The target was the ribosomal processing cysteine protease Prp from Spirochaetales.

Target sequence: MIQAEVVLDGGLLKSCRVQGHAGSGPKGSDIVCAAVSVLSRTVLRTLSRREGITVRSEAPERGILLLEAEGIGGSREFLAAAGAFLCEGLLSVAEEYPEFCQVTIERRN

Starting minibinder: MSSSDAVKLLRLIKRVFKRVIKNGGKSSKSFVYFLKHVFPNMIKEFKDDDDDDDDDDDELEEILEEFMKEFKEFMKKKLDIDFDFD

The predicted pose of the binder on its target:
């Protein structure tokens, strides 16, 4: 079971935590791991290349990814777009593979 | 990953973009700019996450090229965006 937690602050992507392991079992579990990895790493790469956005990431243990982001000024709309993309992406994976992926989206003011 | 799994993953990613465009701000310059940049970076991450399996290299590359062509046409039609993946 992959568990993804996304935190949006005022609609801006603040953090994403991905944890768990779909296992080395059925091929469906491999797709879930790949999809979540591609989505999260793509957002990380895109934000890290954008001026006005600070992004940090850690992989403290195997099967755990932590991403934190912060933006200033005009770059905040870009960060909001990143949040929307990541949430829709993770929700799409969970919708297709509910036994392997669970997504929680926390909205803060 | 196998070629069948790669096709499934790419179809899922295509669906993600369709939903993001449908649910996102259509006329937001920042949103369109984000979409223009995220797709090439995703292709890079997809290639970086790929297994080092020699048997499927040519087939995977063909599948990826077809996906990129299809996505380019979609983005041009929906958002009038011309992608250059090189």
């Amino acid at each position: 079971m992959i568990q993804a937690e996304v935190v949006l602050d005022g609609g801006l992507l603040k953090s994403c935590r991905v944890q768990g392991h779909a296992g080395s079992g059925p091929k469906g579990s491999d797709i879930v791991c790949a999809a979540v990895s591609v989505l999260s790493r793509t957002v990380l790469r895109t934000l890290s290349r954008r001026e006005g956005i600070t992004v940090r990431s850690e992989a403290p243990e195997r099967g755990i990814l932590l991403l934190e982001a912060e933006g200033i000024g005009g770059s905040r709309e870009f960060l909001a777009a990143a949040g929307a993309f990541l949430c829709e992406g993770l929700l799409s994976v969970a919708e297709e593979y509910p036994e392997f992926c669970q997504v929680t989206i926390e909205r803060r003011n | 990953m196998s070629s069948s799994d790669a096709v499934k993953l790419l179809r899922l990613i295509k669906r993600v973009f369709k939903r993001v465009i449908k649910n996102g701000g259509k006329s937001s310059k920042s949103f369109v700019y984000f979409l223009k940049h995220v797709f090439p970076n995703m292709i890079k991450e997809f290639k970086d996450d790929d297994d080092d399996d020699d048997d499927d290299d040519d087939e995977l590359e063909e599948i990826l090229e077809e996906f990129m062509k299809e996505f380019k046409e979609f983005m041009k039609k929906k958002l009038d965006i011309d992608f250059d993946f090189d």

All structures and binding changes here were computed from modelled interfaces, not measured.

The first variant changed binder Ser30 to Glu and Asn41 to Asp, and predicted affinity rose. Both sat on the second helix. Glu30 traded a hydrogen bond with target Glu77 for a salt bridge with target Arg50, while Asp41 replaced hydrogen bonds to target Thr46 and Arg49 with salt bridges to target Arg45 and Arg49. Acids probably suited this arginine-rich surface. The variant became the parent sequence, the base for further changes.

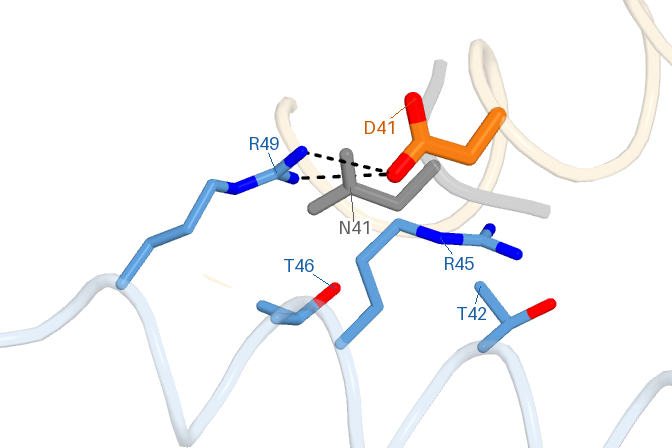
Binder Asn41 to Asp, with the old side chain gray, the new one orange, and target Thr42, Arg45, Thr46 and Arg49 blue. Here and below, any dashes link polar atoms that lie close in one sampled model; the text goes by what most predictions agree on, which may be fewer bonds.

Changing Ile13 to Leu, Ser28 to His and Met42 to Phe was predicted to impair binding. Leu13, on the first helix, settled against target Ala35 and Val38, but His28, in a loop, lost serine's hydrogen bond to target Glu77, and Phe42 lost methionine's contact with target Thr42. These losses may have outweighed the new packing.

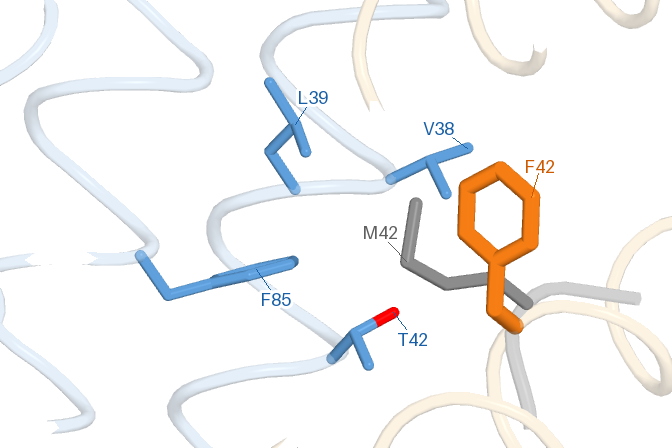
Binder Met42 to Phe, with target Val38, Leu39, Thr42 and Phe85.

Val16 to His with Leu35 to Ile gave a predicted loss. Val16 had rested on target Gly89; histidine also reached target Glu88 and Phe85, hydrogen bonding to the latter's backbone. Position 35 only grazed the target either way. The added contacts did not readily explain the result.

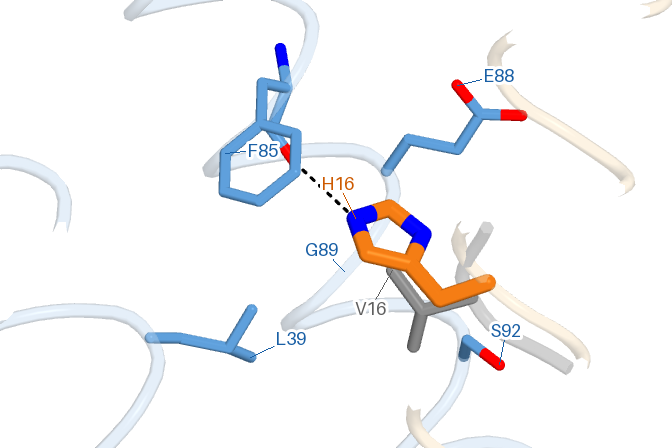
Binder Val16 to His, with target Phe85, Glu88 and Gly89.

With Leu9 to Glu, Val16 to Leu and Phe31 to Val, predicted affinity fell sharply. Leu9 had covered target Ala34 and Ala35, Val16 target Gly89, and Phe31 target Ala81. No reliable binding arrangement emerged, so placing a charge against the alanines was only one possible cause.

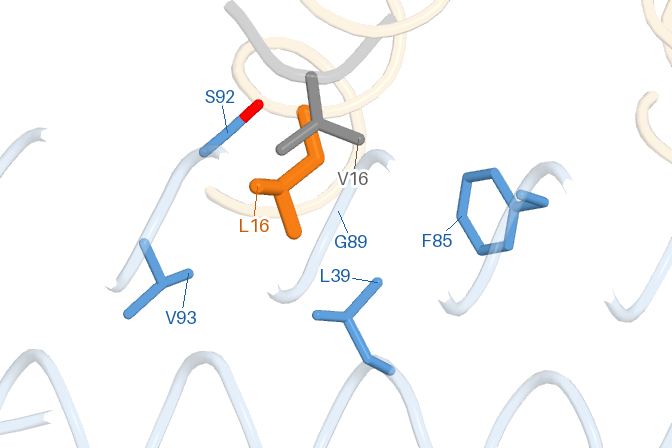
Binder Val16 to Leu, with target Leu39, Gly89 and Ser92.

Leu9 to Trp and Phe39 to Asp were predicted to destabilize the complex greatly. The binder could not be placed with confidence. Tryptophan may have been too bulky for leucine's spot on target Ala34 and Ala35, and aspartate was probably a poor substitute for a ring against target Phe85.

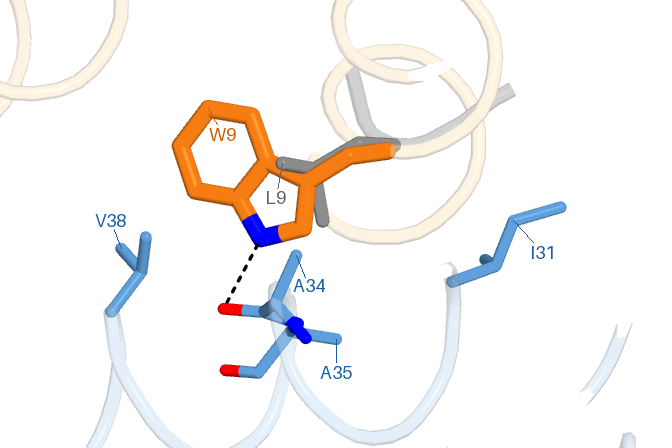
Binder Leu9 to Trp, with target Ile31, Ala34, Ala35 and Val38.

Phe34 to Gly, Val38 to Ser and Met42 to Asn, all on the binder's second helix, brought a large predicted loss. Phe34 had filled a patch formed by target Thr46, Phe78, Ala81, Ala82 and Phe85, which glycine all but vacated. Ser38 hydrogen bonded to target Thr46, Asn42 made no lasting contact, and the binder shifted. Removing so much nonpolar surface likely loosened the helix's hold.

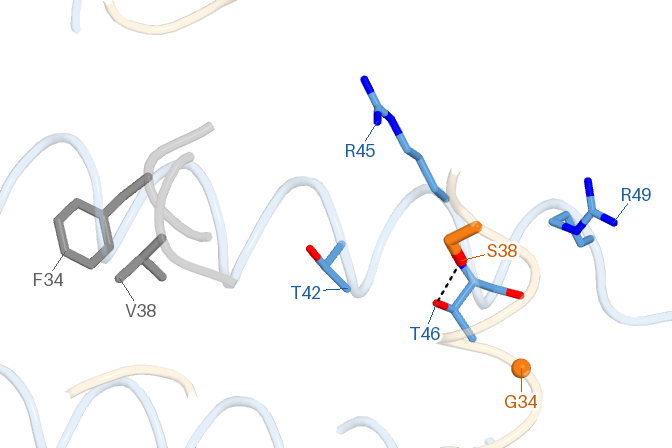
Binder Phe34 to Gly and Val38 to Ser near target Thr42, Arg45, Thr46 and Arg49, with the old binder overlaid on the new pose.

A variant with Glu30 to Leu, Phe31 to Leu and Glu45 to Pro was predicted to bind far more weakly. The salt bridges from Glu30 to target Arg50 and from Glu45 to target Arg41 disappeared, and Leu31 scarcely reached the target. The binder moved, with Leu30 invading the patch held by its own Phe34. Proline may also have disturbed the helix.

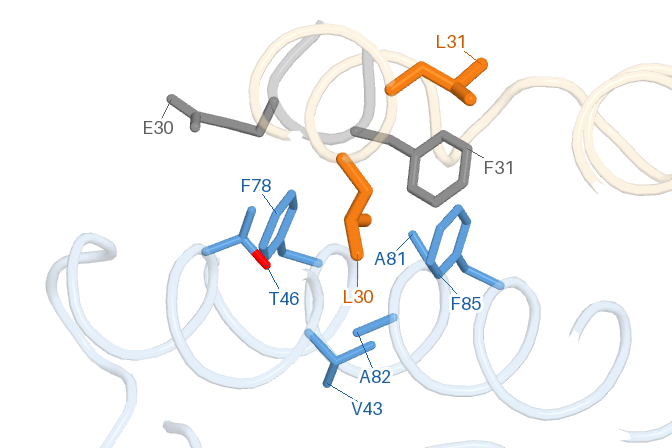
Binder Glu30 to Leu and Phe31 to Leu near target Phe78, Ala81 and Phe85, with the old binder overlaid on the new pose.

Ser28 to Gln and Phe39 to Tyr sent predicted affinity down steeply. Gln28 lost the hydrogen bond to target Glu77, and Tyr39 lost the packing against target Phe85. Binder Ser27 and Phe17 picked up those same partners, however, so the contacts left the size of the drop unexplained.

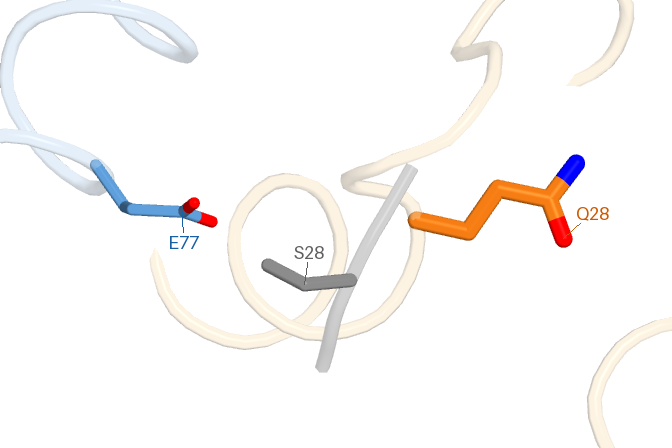
Binder Ser28 to Gln, with target Glu77.

Pairing binder Val38 to Ser with Met42 to Phe was predicted to impair binding severely. Serine touched target Thr46 in place of valine's partners, target Thr42 and Phe85, while Phe42 kept only target Val38. Uncovering target Thr42 from both positions at once may have been costly.

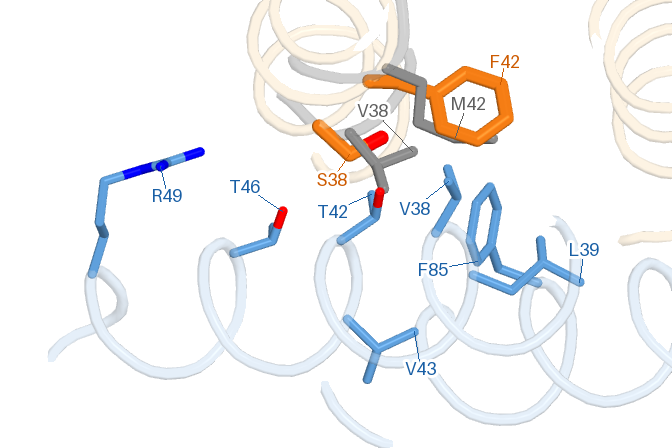
Binder Val38 to Ser and Met42 to Phe, with target Val38, Thr42, Thr46 and Phe85.

His37 to Glu and Asp49 to Ile produced a large predicted gain. Both second-helix positions had been nearly idle in the parent sequence. Glu37 now formed a salt bridge with target Arg49 and leaned on target Phe78, while Ile49 packed against target Ala34 and Val38. Matching charge at one site and nonpolar surface at the other apparently outweighed losing Ser28's hydrogen bond and Glu30's salt bridge. Both changes entered the parent sequence.

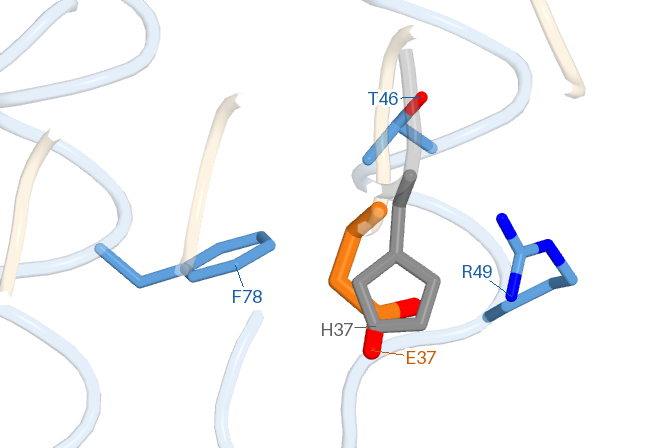
Binder His37 to Glu, with target Thr46, Arg49 and Phe78.

After Phe31 to Trp and Glu45 to Gln, predicted affinity fell. The larger ring kept target Ala81 and Phe85 and added target Ala84. Gln45 hydrogen bonded to target Thr42 but gave up the salt bridges to target Arg41 and Arg45, which the extra packing perhaps could not offset.

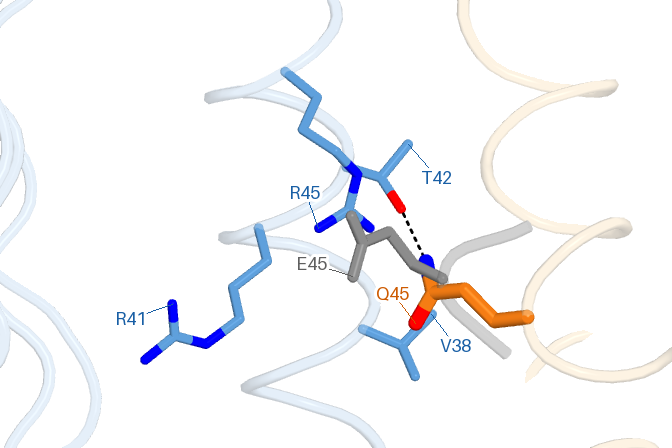
Binder Glu45 to Gln, with target Val38, Arg41, Thr42 and Arg45.

Glu30 to Leu, Leu35 to Met and Glu45 to Asp were predicted to destabilize the complex badly. Neither Met35 nor Asp45 held a steady contact, so Glu45's salt bridges were gone. Leu30 again entered the patch around target Phe78 as the binder shifted, suggesting that leucine here competed with binder Phe34.

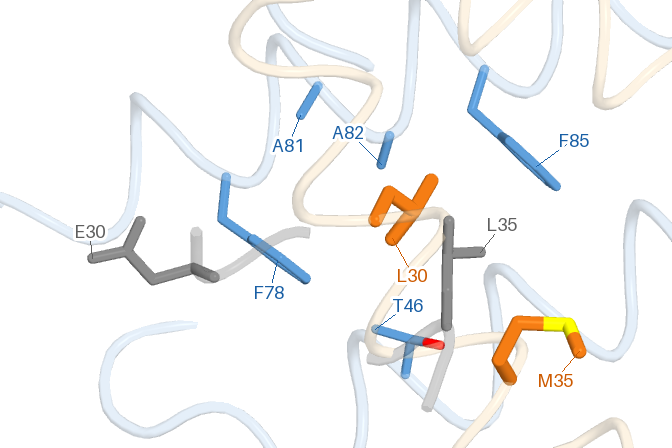
Binder Glu30 to Leu and Leu35 to Met near target Thr46, Phe78 and Phe85, with the old binder overlaid on the new pose.

With Ile13 to Leu, Phe31 to Tyr and Val38 to Ser, the binder was predicted to bind more tightly. Leu13 added contact with target Ala35, Tyr31 added target Ala84, and Ser38 exchanged target Phe85 for target Thr46. Glu30 also regained its bridge to target Arg50. Better coverage of the alanines may have helped, though Leu13 and Ser38 had both appeared in losing variants and no single change could be credited. This became the parent sequence.

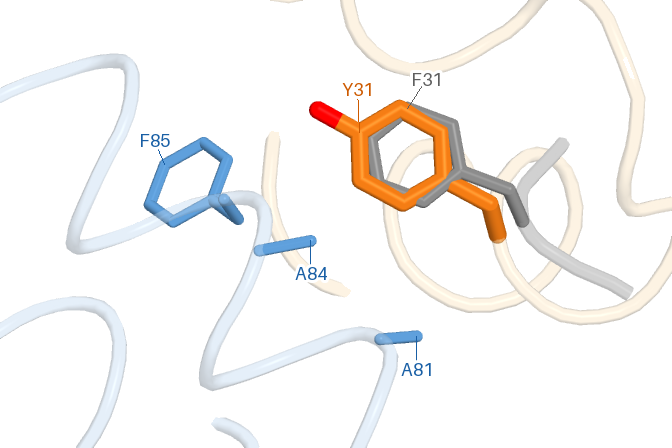
Binder Phe31 to Tyr, with target Ala81, Ala84 and Phe85.

Arg19 to Ser, Tyr31 to Lys and Phe34 to Ala caused a large predicted loss. No trustworthy pose was found. The changes removed both the first-helix arginine that had bridged target Glu88 and Glu95 and the rings around target Ala81 and Phe85, probably leaving too little to anchor the binder.

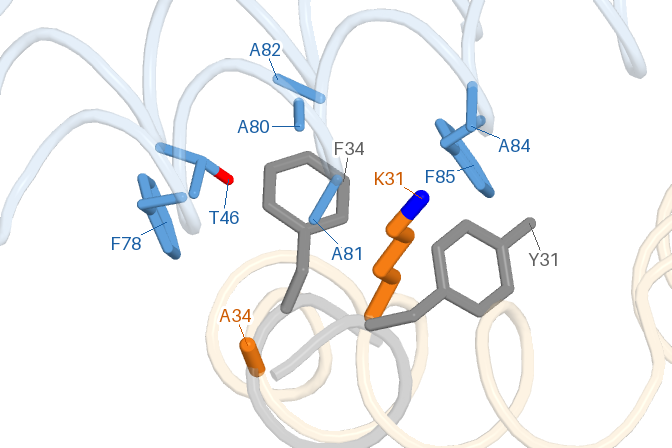
Binder Phe34 to Ala and Tyr31 to Lys, with target Phe78, Ala81, Ala84 and Phe85.

Arg19 to Tyr with Glu45 to Asp lowered predicted affinity sharply. Tyr19 touched target Glu88 but could not replace arginine's salt bridges. The shorter Asp45 kept its bridge to target Arg45 but no longer reached target Arg41. Poorer charge pairing on both helices was a plausible cause.

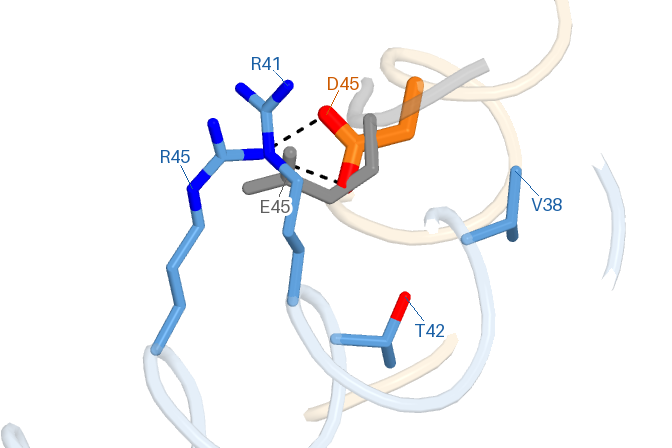
Binder Glu45 to Asp, with target Val38, Arg41, Thr42 and Arg45.

Met42 to Phe and Glu45 to Thr left predicted affinity about the same. Where methionine had touched target Thr42, Phe42 also covered target Val38 and Leu39. Thr45 replaced glutamate's salt bridges with a hydrogen bond to target Arg45. Added packing may have balanced lost charge pairing, and the parent sequence was retained.

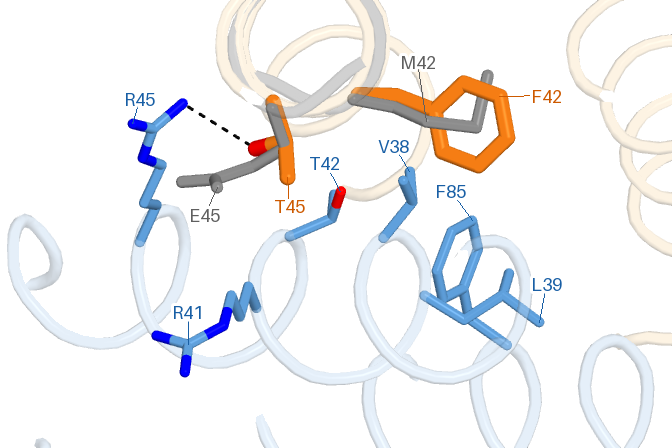
Binder Glu45 to Thr and Met42 to Phe, with target Val38, Leu39, Arg41, Thr42 and Arg45.

The best design therefore carried Ile13 to Leu, Ser30 to Glu, Phe31 to Tyr, His37 to Glu, Val38 to Ser, Asn41 to Asp and Asp49 to Ile. It was predicted to bind far more tightly than the start, with a confidently modelled interface.

Final sequence: MSSSDAVKLLRLLKRVFKRVIKNGGKSSKEYVYFLKESFPDMIKEFKDIDDDDDDDDDELEEILEEFMKEFKEFMKKKLDIDFDFD

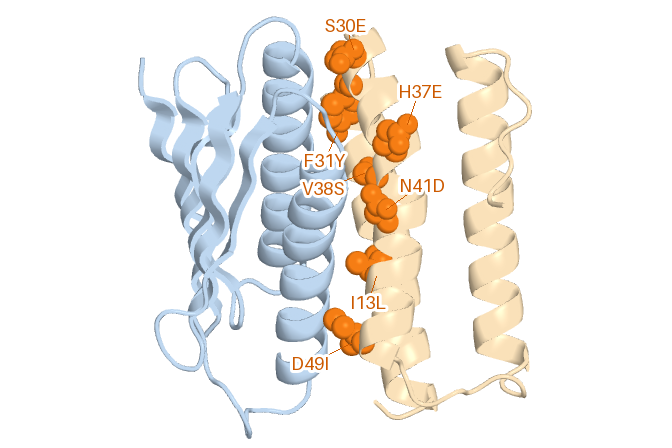
The final complex, with the target pale blue, the binder pale orange, and side chains that differ from the start as orange spheres.

Against this target, the predictions favored a nonpolar core edged with complementary charges. On the binder, that meant aliphatic side chains at 9, 13 and 49 for target Ala34, Ala35 and Val38, a compact valine at 16 over target Gly89, and aromatic rings at 31 and 34 around target Ala81 and Phe85. Acids at binder positions 30, 37, 41 and 45 met the target's arginines, while binder Arg15 and Arg19 met its glutamates. Positions 38 and 42 depended on context, and replacing Glu45 was tolerated only alongside Phe42. Although changes were never tested alone, the predictions argued against shrinking Phe34, putting leucine at 30, enlarging Val16, or replacing Leu9, Arg19 or Phe39 in the binder.